Editing a minibinder against the transcription repressor NadR

The target, NadR from the Terrabacteria group, possibly a single domain of it: MSAGSGDARREKIMGALRGSESPLSGAALAERCGVSRQVVVTDIALLRTRGEKIVSTNRGYVLIADGPPPRPARLFKCRHTAEQTVDELTCVVDLGGCVEDVFVNHRVYGKVSSELGISSRRDVERFMAELASGVSAPLMEVTSGYHFHHVSAGSEEALDEVERALSERGYLAEPTDYEAATFS

The starting minibinder, 72 residues long: QLLARRRFLNGTVEVRQEGDTVYLTVHPDKPYSELSERQRARIRRHRNYALQQILDRFGDSVEPDVHVEFAQ

The predicted pose of the binder on its target:
């Protein structure tokens, strides 16, 4: 049964909001639905009345899903040999961590960084294969094995486990106060 | 009135209230156009979580005016 064009239109609005990574303006929703902006305003009000968590912002409408906090991340200063790279990365991913990046604090060039996104043993294997096929030594060779990672994980407790595991392996180094403040 | 300031990887989120308006300001670590899609997605997740916290704080009384800003 069609409960009326309004019900169908409101479901179209919900679909648009669920599928969008950015706020959607009333004008954009009006265009998609073939109605005036005032009809969209009324529809949003009706959707809110039935319990939909829609936030009106100066940039448009955003549908909010209840969910856990974003994953925490932590900075680790590391030092180890190139041969130990597989063990470092595997240790992190096995504990539920994601190695988000790698960077060095180069004396002349400053921060030199690359995104990684290594979150599984398969990612570790792919990364190591890319390093082996490349022309240059790992980034950390220019700084005598010192480098930095941001690691994200599902909880602070998981990051504590990562920290302990890296420490036990002798892979952690102490950041300077400047590095801790600047790179976090 | 500053209600919260939270550092995350690739940026900072600030929430301020001035009268009936709540300002959510996102401070990316570099210009948004220079961020990768992974970094942009992370920023969006933190923005949305901040919006969730705003709704949770104010949603039982009166919905505030929410202004979202990027400081870059």
């Amino acid at each position: 049964m069609s409960a009326g064009s309004g019900d169908a239109r409101r479901e179209k609005i919900m679909g648009a909001l669920r599928g969008s990574e950015s706020p959607l303006s009333g004008a954009a929703l009006a265009e998609r639905c073939g109605v005036s902006r005032q009809v969209v305003v009324t529809d949003i009000a009706l959707l809110r009345t039935r319990g939909e968590k829609i936030v009106s912002t100066n940039r448009g409408y955003v549908l909010i899903a209840d969910g856990p906090p974003p994953r925490p991340a932590r900075l680790f200063k590391c030092r180890h040999t190139a041969e130990q790279t597989v063990d470092e990365l595997t240790c992190v991913v096995d504990l539920g961590g994601c190695v988000e990046d790698v960077f060095v604090n180069h004396r002349v060039y400053g921060k030199v960084s690359s995104e990684l996104g290594i979150s599984s043993r398969r990612d570790v294997e792919r990364f190591m294969a890319e390093l082996a096929s490349g022309v240059s030594a790992p980034l950390m060779e220019v700084t005598s094995g010192y480098h930095f990672h941001h690691v994200s994980a599902g909880s602070e407790e998981a990051l504590d486990e990562v920290e302990r595991a890296l420490s036990e392996r002798g892979y952690l180094a102490e950041p300077t106060d400047y590095e801790a403040a600047t790179f976090s | 009135q500053l209600l919260a300031r939270r550092r995350f990887l690739n940026g900072t989120v600030e929430v301020r209230q001035e009268g009936d308006t709540v300002y959510l300001t996102v401070h990316p670590d570099k210009p948004y156009s220079e961020l990768s899609e992974r970094q942009r997605a992370r920023i969006r997740r933190h923005r949305n979580y901040a919006l969730q916290q705003i709704l949770d704080r104010f949603g039982d009384s009166v919905e505030p005016d929410v202004h979202v800003e990027f400081a870059q």

The binder's helix lies across the target, meeting acidic Glu21, Glu100 and Glu115, the rings of Pro69 and Pro70, and a hydrophobic patch of Val55, Val62 and Ile64. The binder's fourth strand runs beside target Thr57 and Asn58, and a binder loop rests against target Ala73 and His150.

All structures and binding outcomes here come from computation rather than measurement. Each trial edits the parent, meaning the best binder so far.

Q: Binder Ser36 hydrogen-bonds to target Glu115, Tyr49 lies against target Pro69 and Pro70, and Val68 meets target Thr57 and Asn58. What does S36K/Y49I/V68H do?

A: Predicted affinity falls sharply. Lys36 makes a salt bridge to target Glu115, but Ile49 keeps only Pro70, and His68 moves to target Glu21 and Ser22. The binder shifts, and its Val66 loses a backbone hydrogen bond to target Asn58. Displacing the strand may outweigh the new charge pair, though no single edit can be blamed.

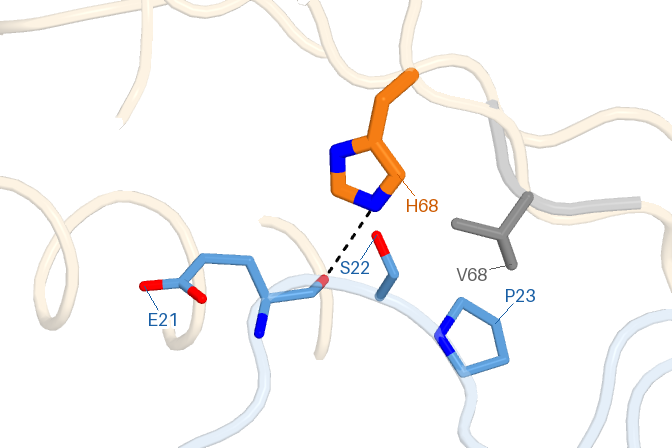
V68H near target Glu21, Ser22 and Pro23, with the parent laid onto the new pose, the old side chain gray, the new one orange and target residues blue. Dashes in these pictures mark polar contacts in a single prediction; the description keeps to bonds found in a majority of the models.

Q: Binder Arg44 forms a salt bridge with target Glu21. How does R44K compare?

A: The prediction is essentially unchanged. Lys44 keeps the charge but has no lasting target contact, suggesting that this parent depends little on the bridge.

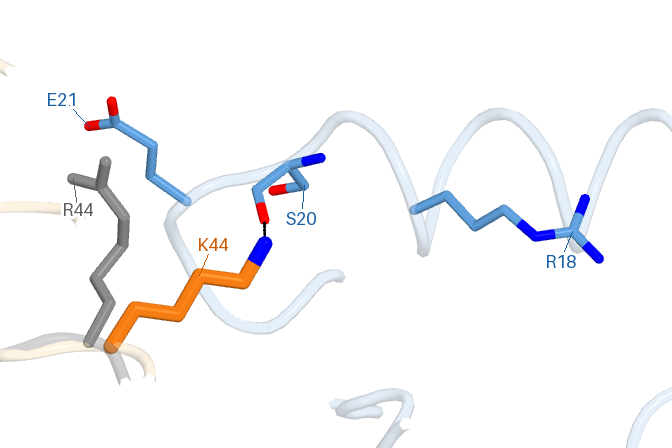
R44K beside target Arg18, Ser20 and Glu21.

Q: Ile43, in the binder's helix, has no regular partner on the target. What comes of I43V?

A: It comes out about level in the prediction, and the parent stays. Valine also makes no sustained contact, so the missing methyl group probably matters little here.

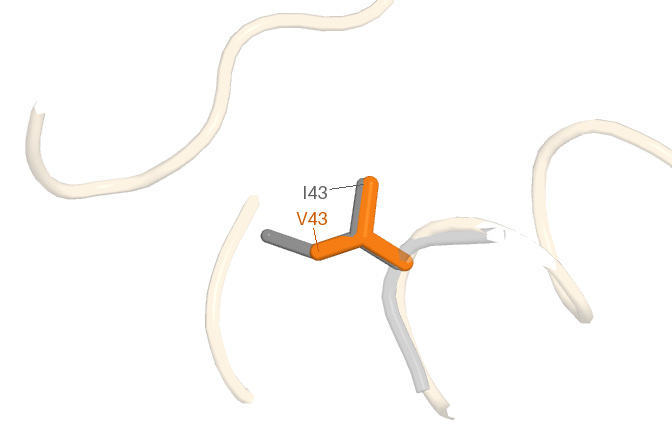
I43V, with no target residue near enough to draw.

Q: Binder Arg7 hydrogen-bonds to the backbone of target Ser184, Leu51 touches target Val62 and Ile64, and Val66 sits against target Val55 and Thr57. What about R7A/L51E/V66E?

A: This set is computed to be highly unfavorable. The binder cannot be placed reliably, so its new contacts are unknown. Putting carboxylates against largely nonpolar surface is a plausible cost, as is removing the arginine.

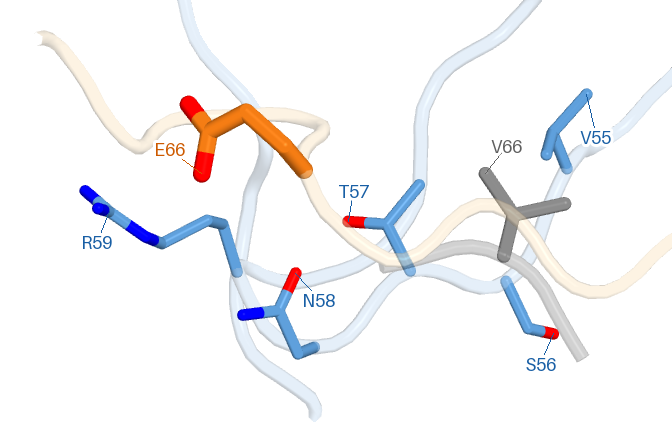
V66E laid onto the parent's pose, near target Val55, Thr57 and Asn58.

Q: S36T/L51A/E63N changes binder residues that meet target Glu115, the hydrophobic patch and target Arg48, respectively. How does it fare?

A: Predicted affinity holds about steady, and the edits are not kept. Thr36 and Asn63 give up their hydrogen bond and salt bridge, while Ala51 still reaches target Ile64. New contacts, including a backbone hydrogen bond from binder Val68 to target Ser56, may compensate.

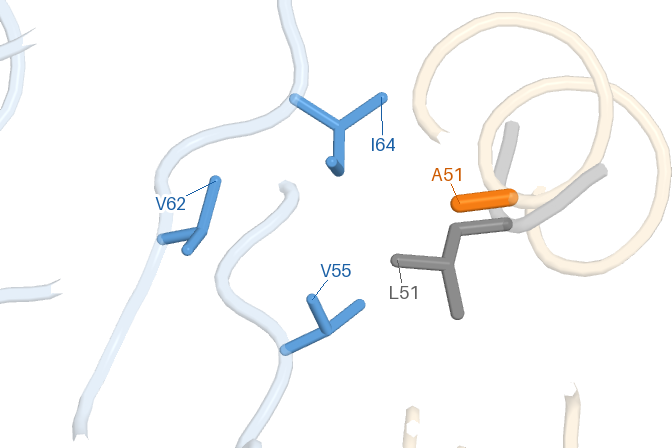
L51A facing target Val55, Val62 and Ile64.

Q: Binder Val66 touches target Val55 and Thr57 and pairs its backbone with Asn58. What does V66N do alone?

A: The variant is predicted to bind more weakly. Asn66 holds no stable contact, the binder moves, and its His67 and Val68 lose their packing against target Asn58 and Thr57. Valine is nonpolar and favors strands, and both traits probably help seat this edge.

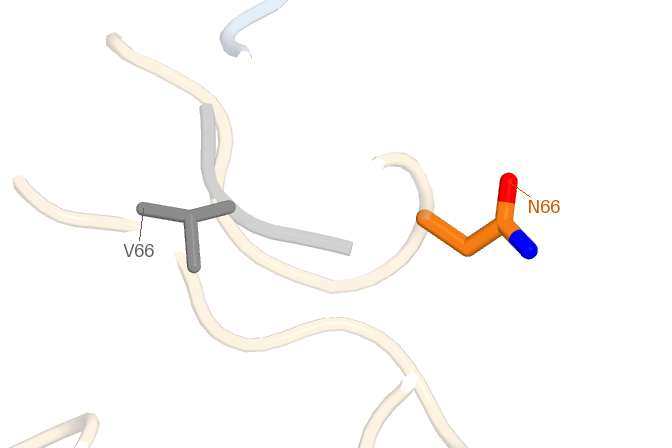
V66N with the parent laid onto the new pose and no target residue near enough to draw.

Q: Binder Tyr49 covers the target's Pro69 and Pro70, Leu51 its hydrophobic patch, and Gln52 its Ile64 and Gly67 backbone. What follows from Y49L/L51M/Q52K?

A: The design comes out far behind in the prediction, with no trustworthy binding arrangement. Reshaping several neighbors on the helix may spoil its fit, but there are no contacts to confirm this.

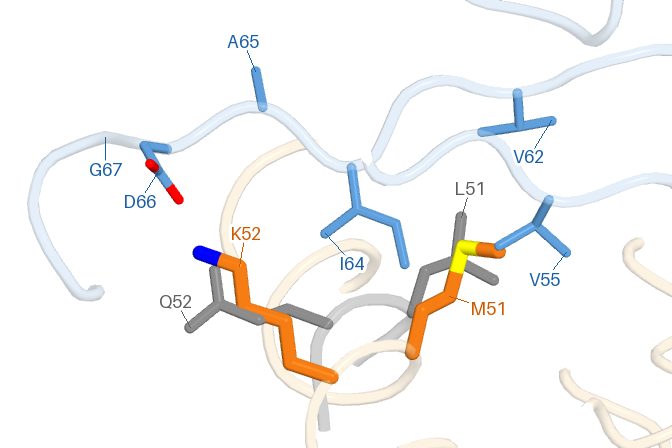
L51M and Q52K near target Val55, Val62, Ile64 and Gly67.

Q: Leu9, in a binder loop, nestles against target Ala73, Glu100 and His150. What is the effect of L9Q?

A: Predicted affinity falls. Gln9 retains target Ala73 and His150 but loses Glu100, and new salt bridges from binder Arg38 and Arg42 to target Glu115 do not rescue it. The spot seems to prefer a hydrocarbon side chain to an amide, which is costlier to take out of water.

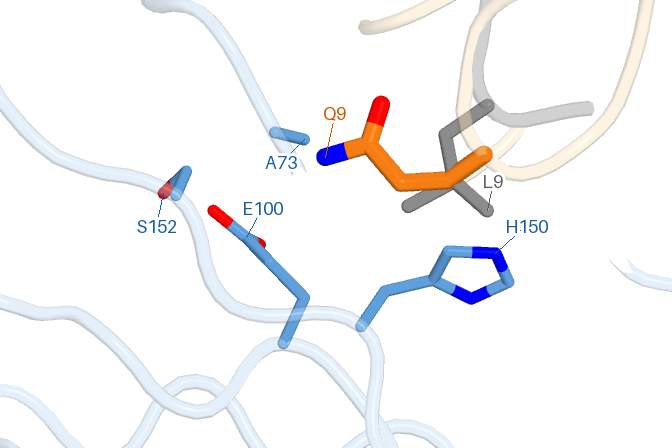
L9Q among target Ala73, Glu100 and His150.

Q: Binder Gln39 hydrogen-bonds to target Glu115, Gln52 meets target Ile64 and Gly67, and Val66 lies on target Val55 and Thr57. How does Q39K/Q52L/V66T do?

A: It is greatly inferior by the score, and its placement is too uncertain to read. Leucine cannot make glutamine's side-chain hydrogen bond, and threonine adds polarity where asparagine fares poorly. Either could contribute.

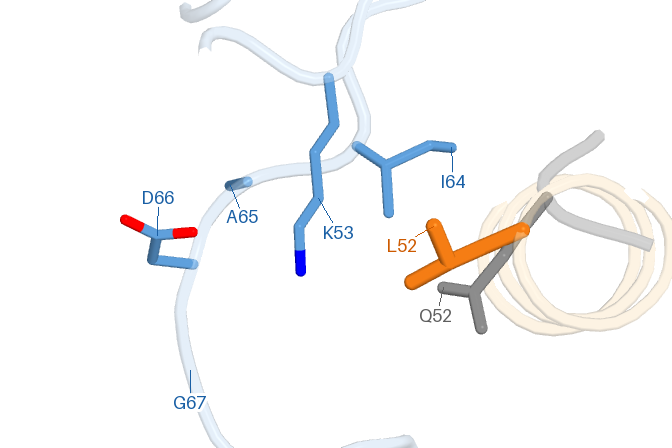
Q52L near target Lys53, Ile64 and Gly67.

Q: Binder Tyr49 spans target Pro69 and Pro70. What happens with Y49N?

A: This variant is predicted to bind more tightly and becomes the parent. Asn49 touches only Pro70, and the binder settles differently: its Arg38 reaches target Gly117, and its Arg40 meets target Gly19 and Glu21. Binder Glu37 also leaves the like-charged target Glu21. The gain may come from this repositioning, even though binder Val66 loses its backbone bond to target Asn58.

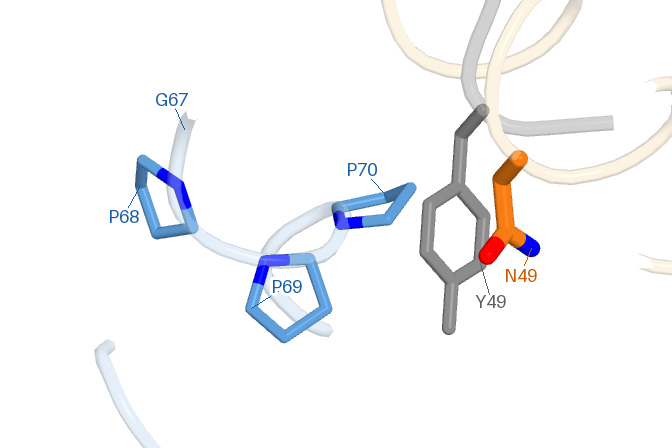
Y49N beside target Pro68, Pro69 and Pro70.

Q: Binder Ile43 now touches target Glu21, Arg45 grazes target Pro68 and Pro70, and Pro64 shares a backbone hydrogen bond with target Asn58. What does I43V/R45A/P64I bring?

A: It is computed to be favorable, and all three edits carry forward. Val43 and Ile64 preserve the earlier contacts, while Ala45 rests against target Pro70. Alanine suits a helix and isoleucine suits a strand better than proline does, so the benefit may lie in supporting the binder's shape. The individual contributions are unresolved.

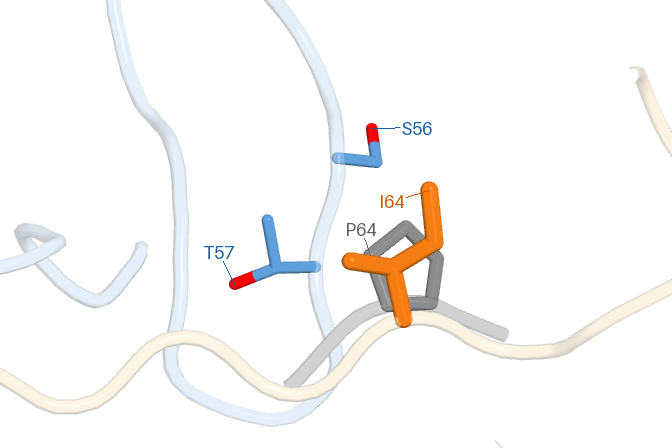
P64I alongside target Ser56 and Thr57.

Q: Binder Leu9 contacts target Ala73, Glu100 and His150, Asn10 has no consistent partner, and Asn49 touches target Pro70. Where does L9I/N10G/N49Y land?

A: It comes out ahead in the prediction and is the new parent. Ile9 keeps leucine's partners, Gly10 stays free of the target, and the restored Tyr49 regains Pro69. Binder His67 also gains a hydrogen bond to target Arg59. Glycine may ease the loop's turn. Since removing Tyr49 helps in an earlier parent, its return cannot be assumed to cause this gain.

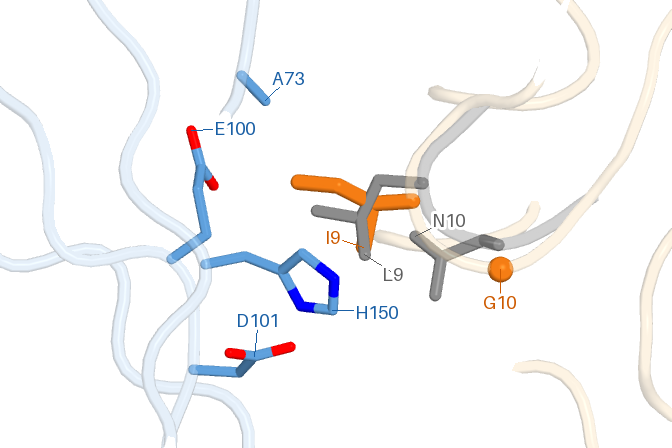
L9I and N10G near target Ala73, Glu100 and His150.

Q: Binder Arg38 pairs with target Glu100 and leans on Glu115, Asn48 meets target Leu63 and Ile64, and Glu63 brushes target Asn58. What about R38I/N48S/E63L?

A: Predicted affinity falls steeply. Ile38 still touches target Glu115 but cannot form the salt bridge, Ser48 keeps asparagine's contacts, and binder Leu63 is disengaged. Losing a positive charge beside two glutamates is a likely cost, though the trial does not isolate it.

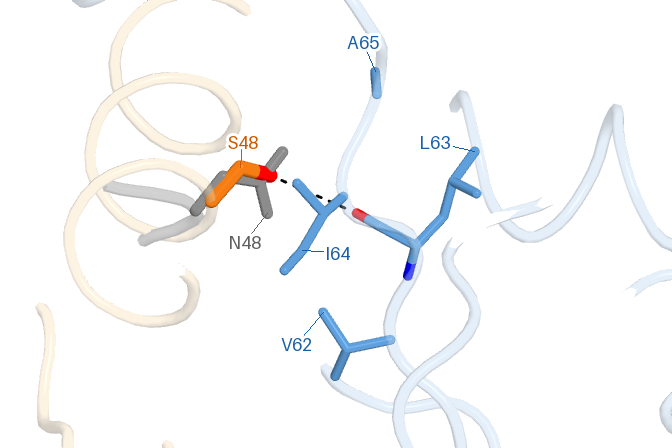
N48S next to target Val62, Leu63 and Ile64.

Q: Binder Arg38 bridges to target Glu100, Glu63 skims target Asn58, and Val68 now rests on target Glu21. How does R38K/E63N/V68S compare?

A: The design is inferior by the score. Lys38 preserves the salt bridge and Asn63 remains marginal, but Ser68 hardly reaches target Glu21. Binder His67 also loses its bond to target Arg59. A looser strand could explain the decline.

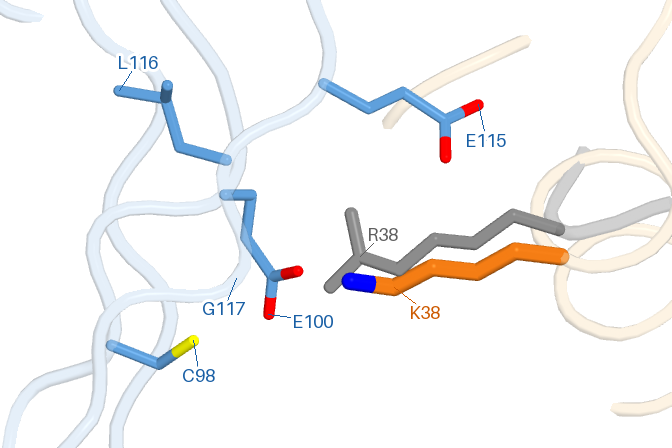
R38K near target Glu100, Glu115 and Gly117.

Q: In this parent, binder Arg44 hydrogen-bonds to the backbone of target Arg18, touches Ser20 and pairs with Glu21. What does R44Y do?

A: The edit is computed to be unfavorable. Tyr44 merely lies against target Glu21, and binder Asn48 loses its bond to the backbone of target Leu63. Lysine's earlier tolerance suggests that positive charge matters here, or that arginine contributes more in the present pose.

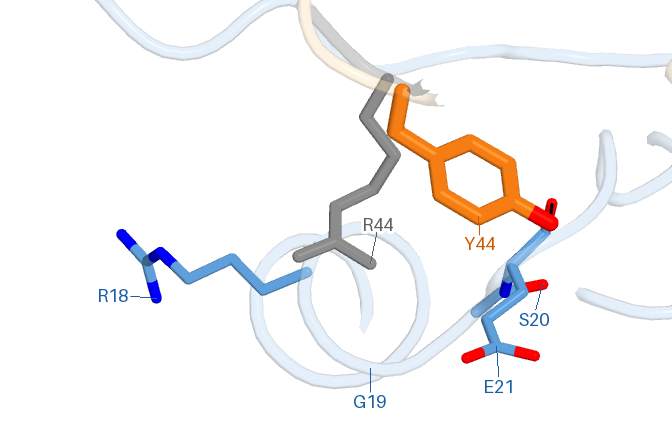
R44Y beside target Arg18, Ser20 and Glu21.

Q: Arg7, on the binder's first strand, hydrogen-bonds to the backbone of target Ser184. What results from R7Y?

A: The variant is predicted to bind much more weakly. Tyr7 only grazes Ser184, perhaps lacking arginine's flexible reach. Yet the same bond disappears at no net cost with S36T/L51A/E63N, so the contacts do not fully explain the drop.

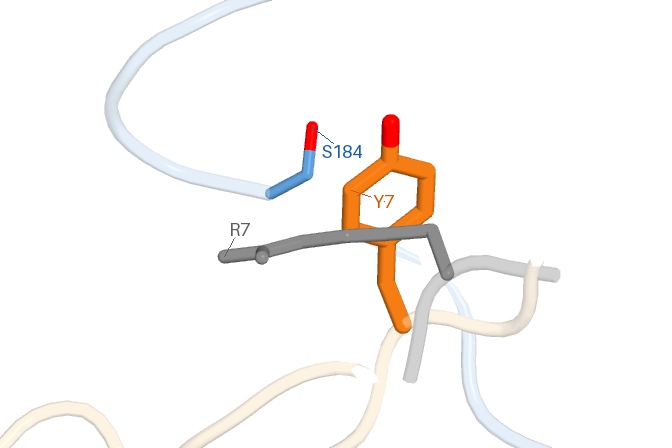
R7Y near target Ser184.

The best design carries L9I/N10G/I43V/R45A/P64I, has a confidently modelled interface and is far ahead of the start in the prediction: QLLARRRFIGGTVEVRQEGDTVYLTVHPDKPYSELSERQRARVRAHRNYALQQILDRFGDSVEIDVHVEFAQ

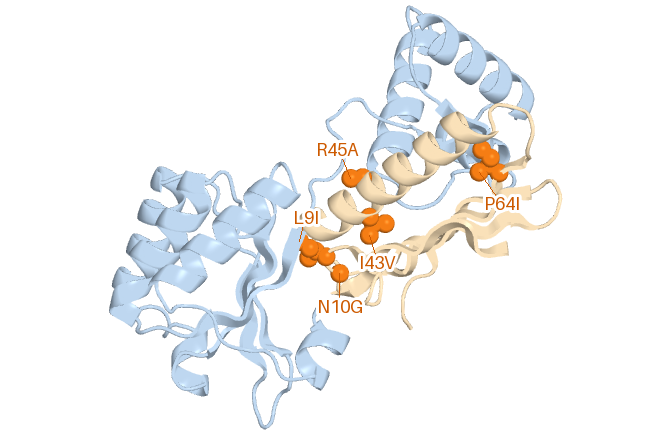
The final complex, with the target pale blue, the binder pale orange and side chains that differ from the start as orange spheres.

The predictions favor a binder that meets NadR's acidic residues with positive charge: Arg38 and Arg42 at target Glu100, and Arg44 at target Glu21. Binder Arg47 and Asn48 add hydrogen bonds to the target backbone, and arginine is strongly preferred to tyrosine at binder position 7.

They also favor nonpolar binder side chains: leucine or isoleucine at 9, against target Ala73 and His150, and valine at 66, against target Thr57. Grouped edits give less direct support to Gly10, Ala45, Ile64 and Val68 in the binder. Its Leu51 covers the hydrophobic patch, although alanine is tolerated in one combination, and position 49 can meet target Pro70 with either tyrosine or asparagine. The changes to avoid, by these predictions, are polar residues at binder positions 9 and 66, tyrosine at 7 or 44 and, more tentatively, polar residues at 68 or loss of the charge at 38.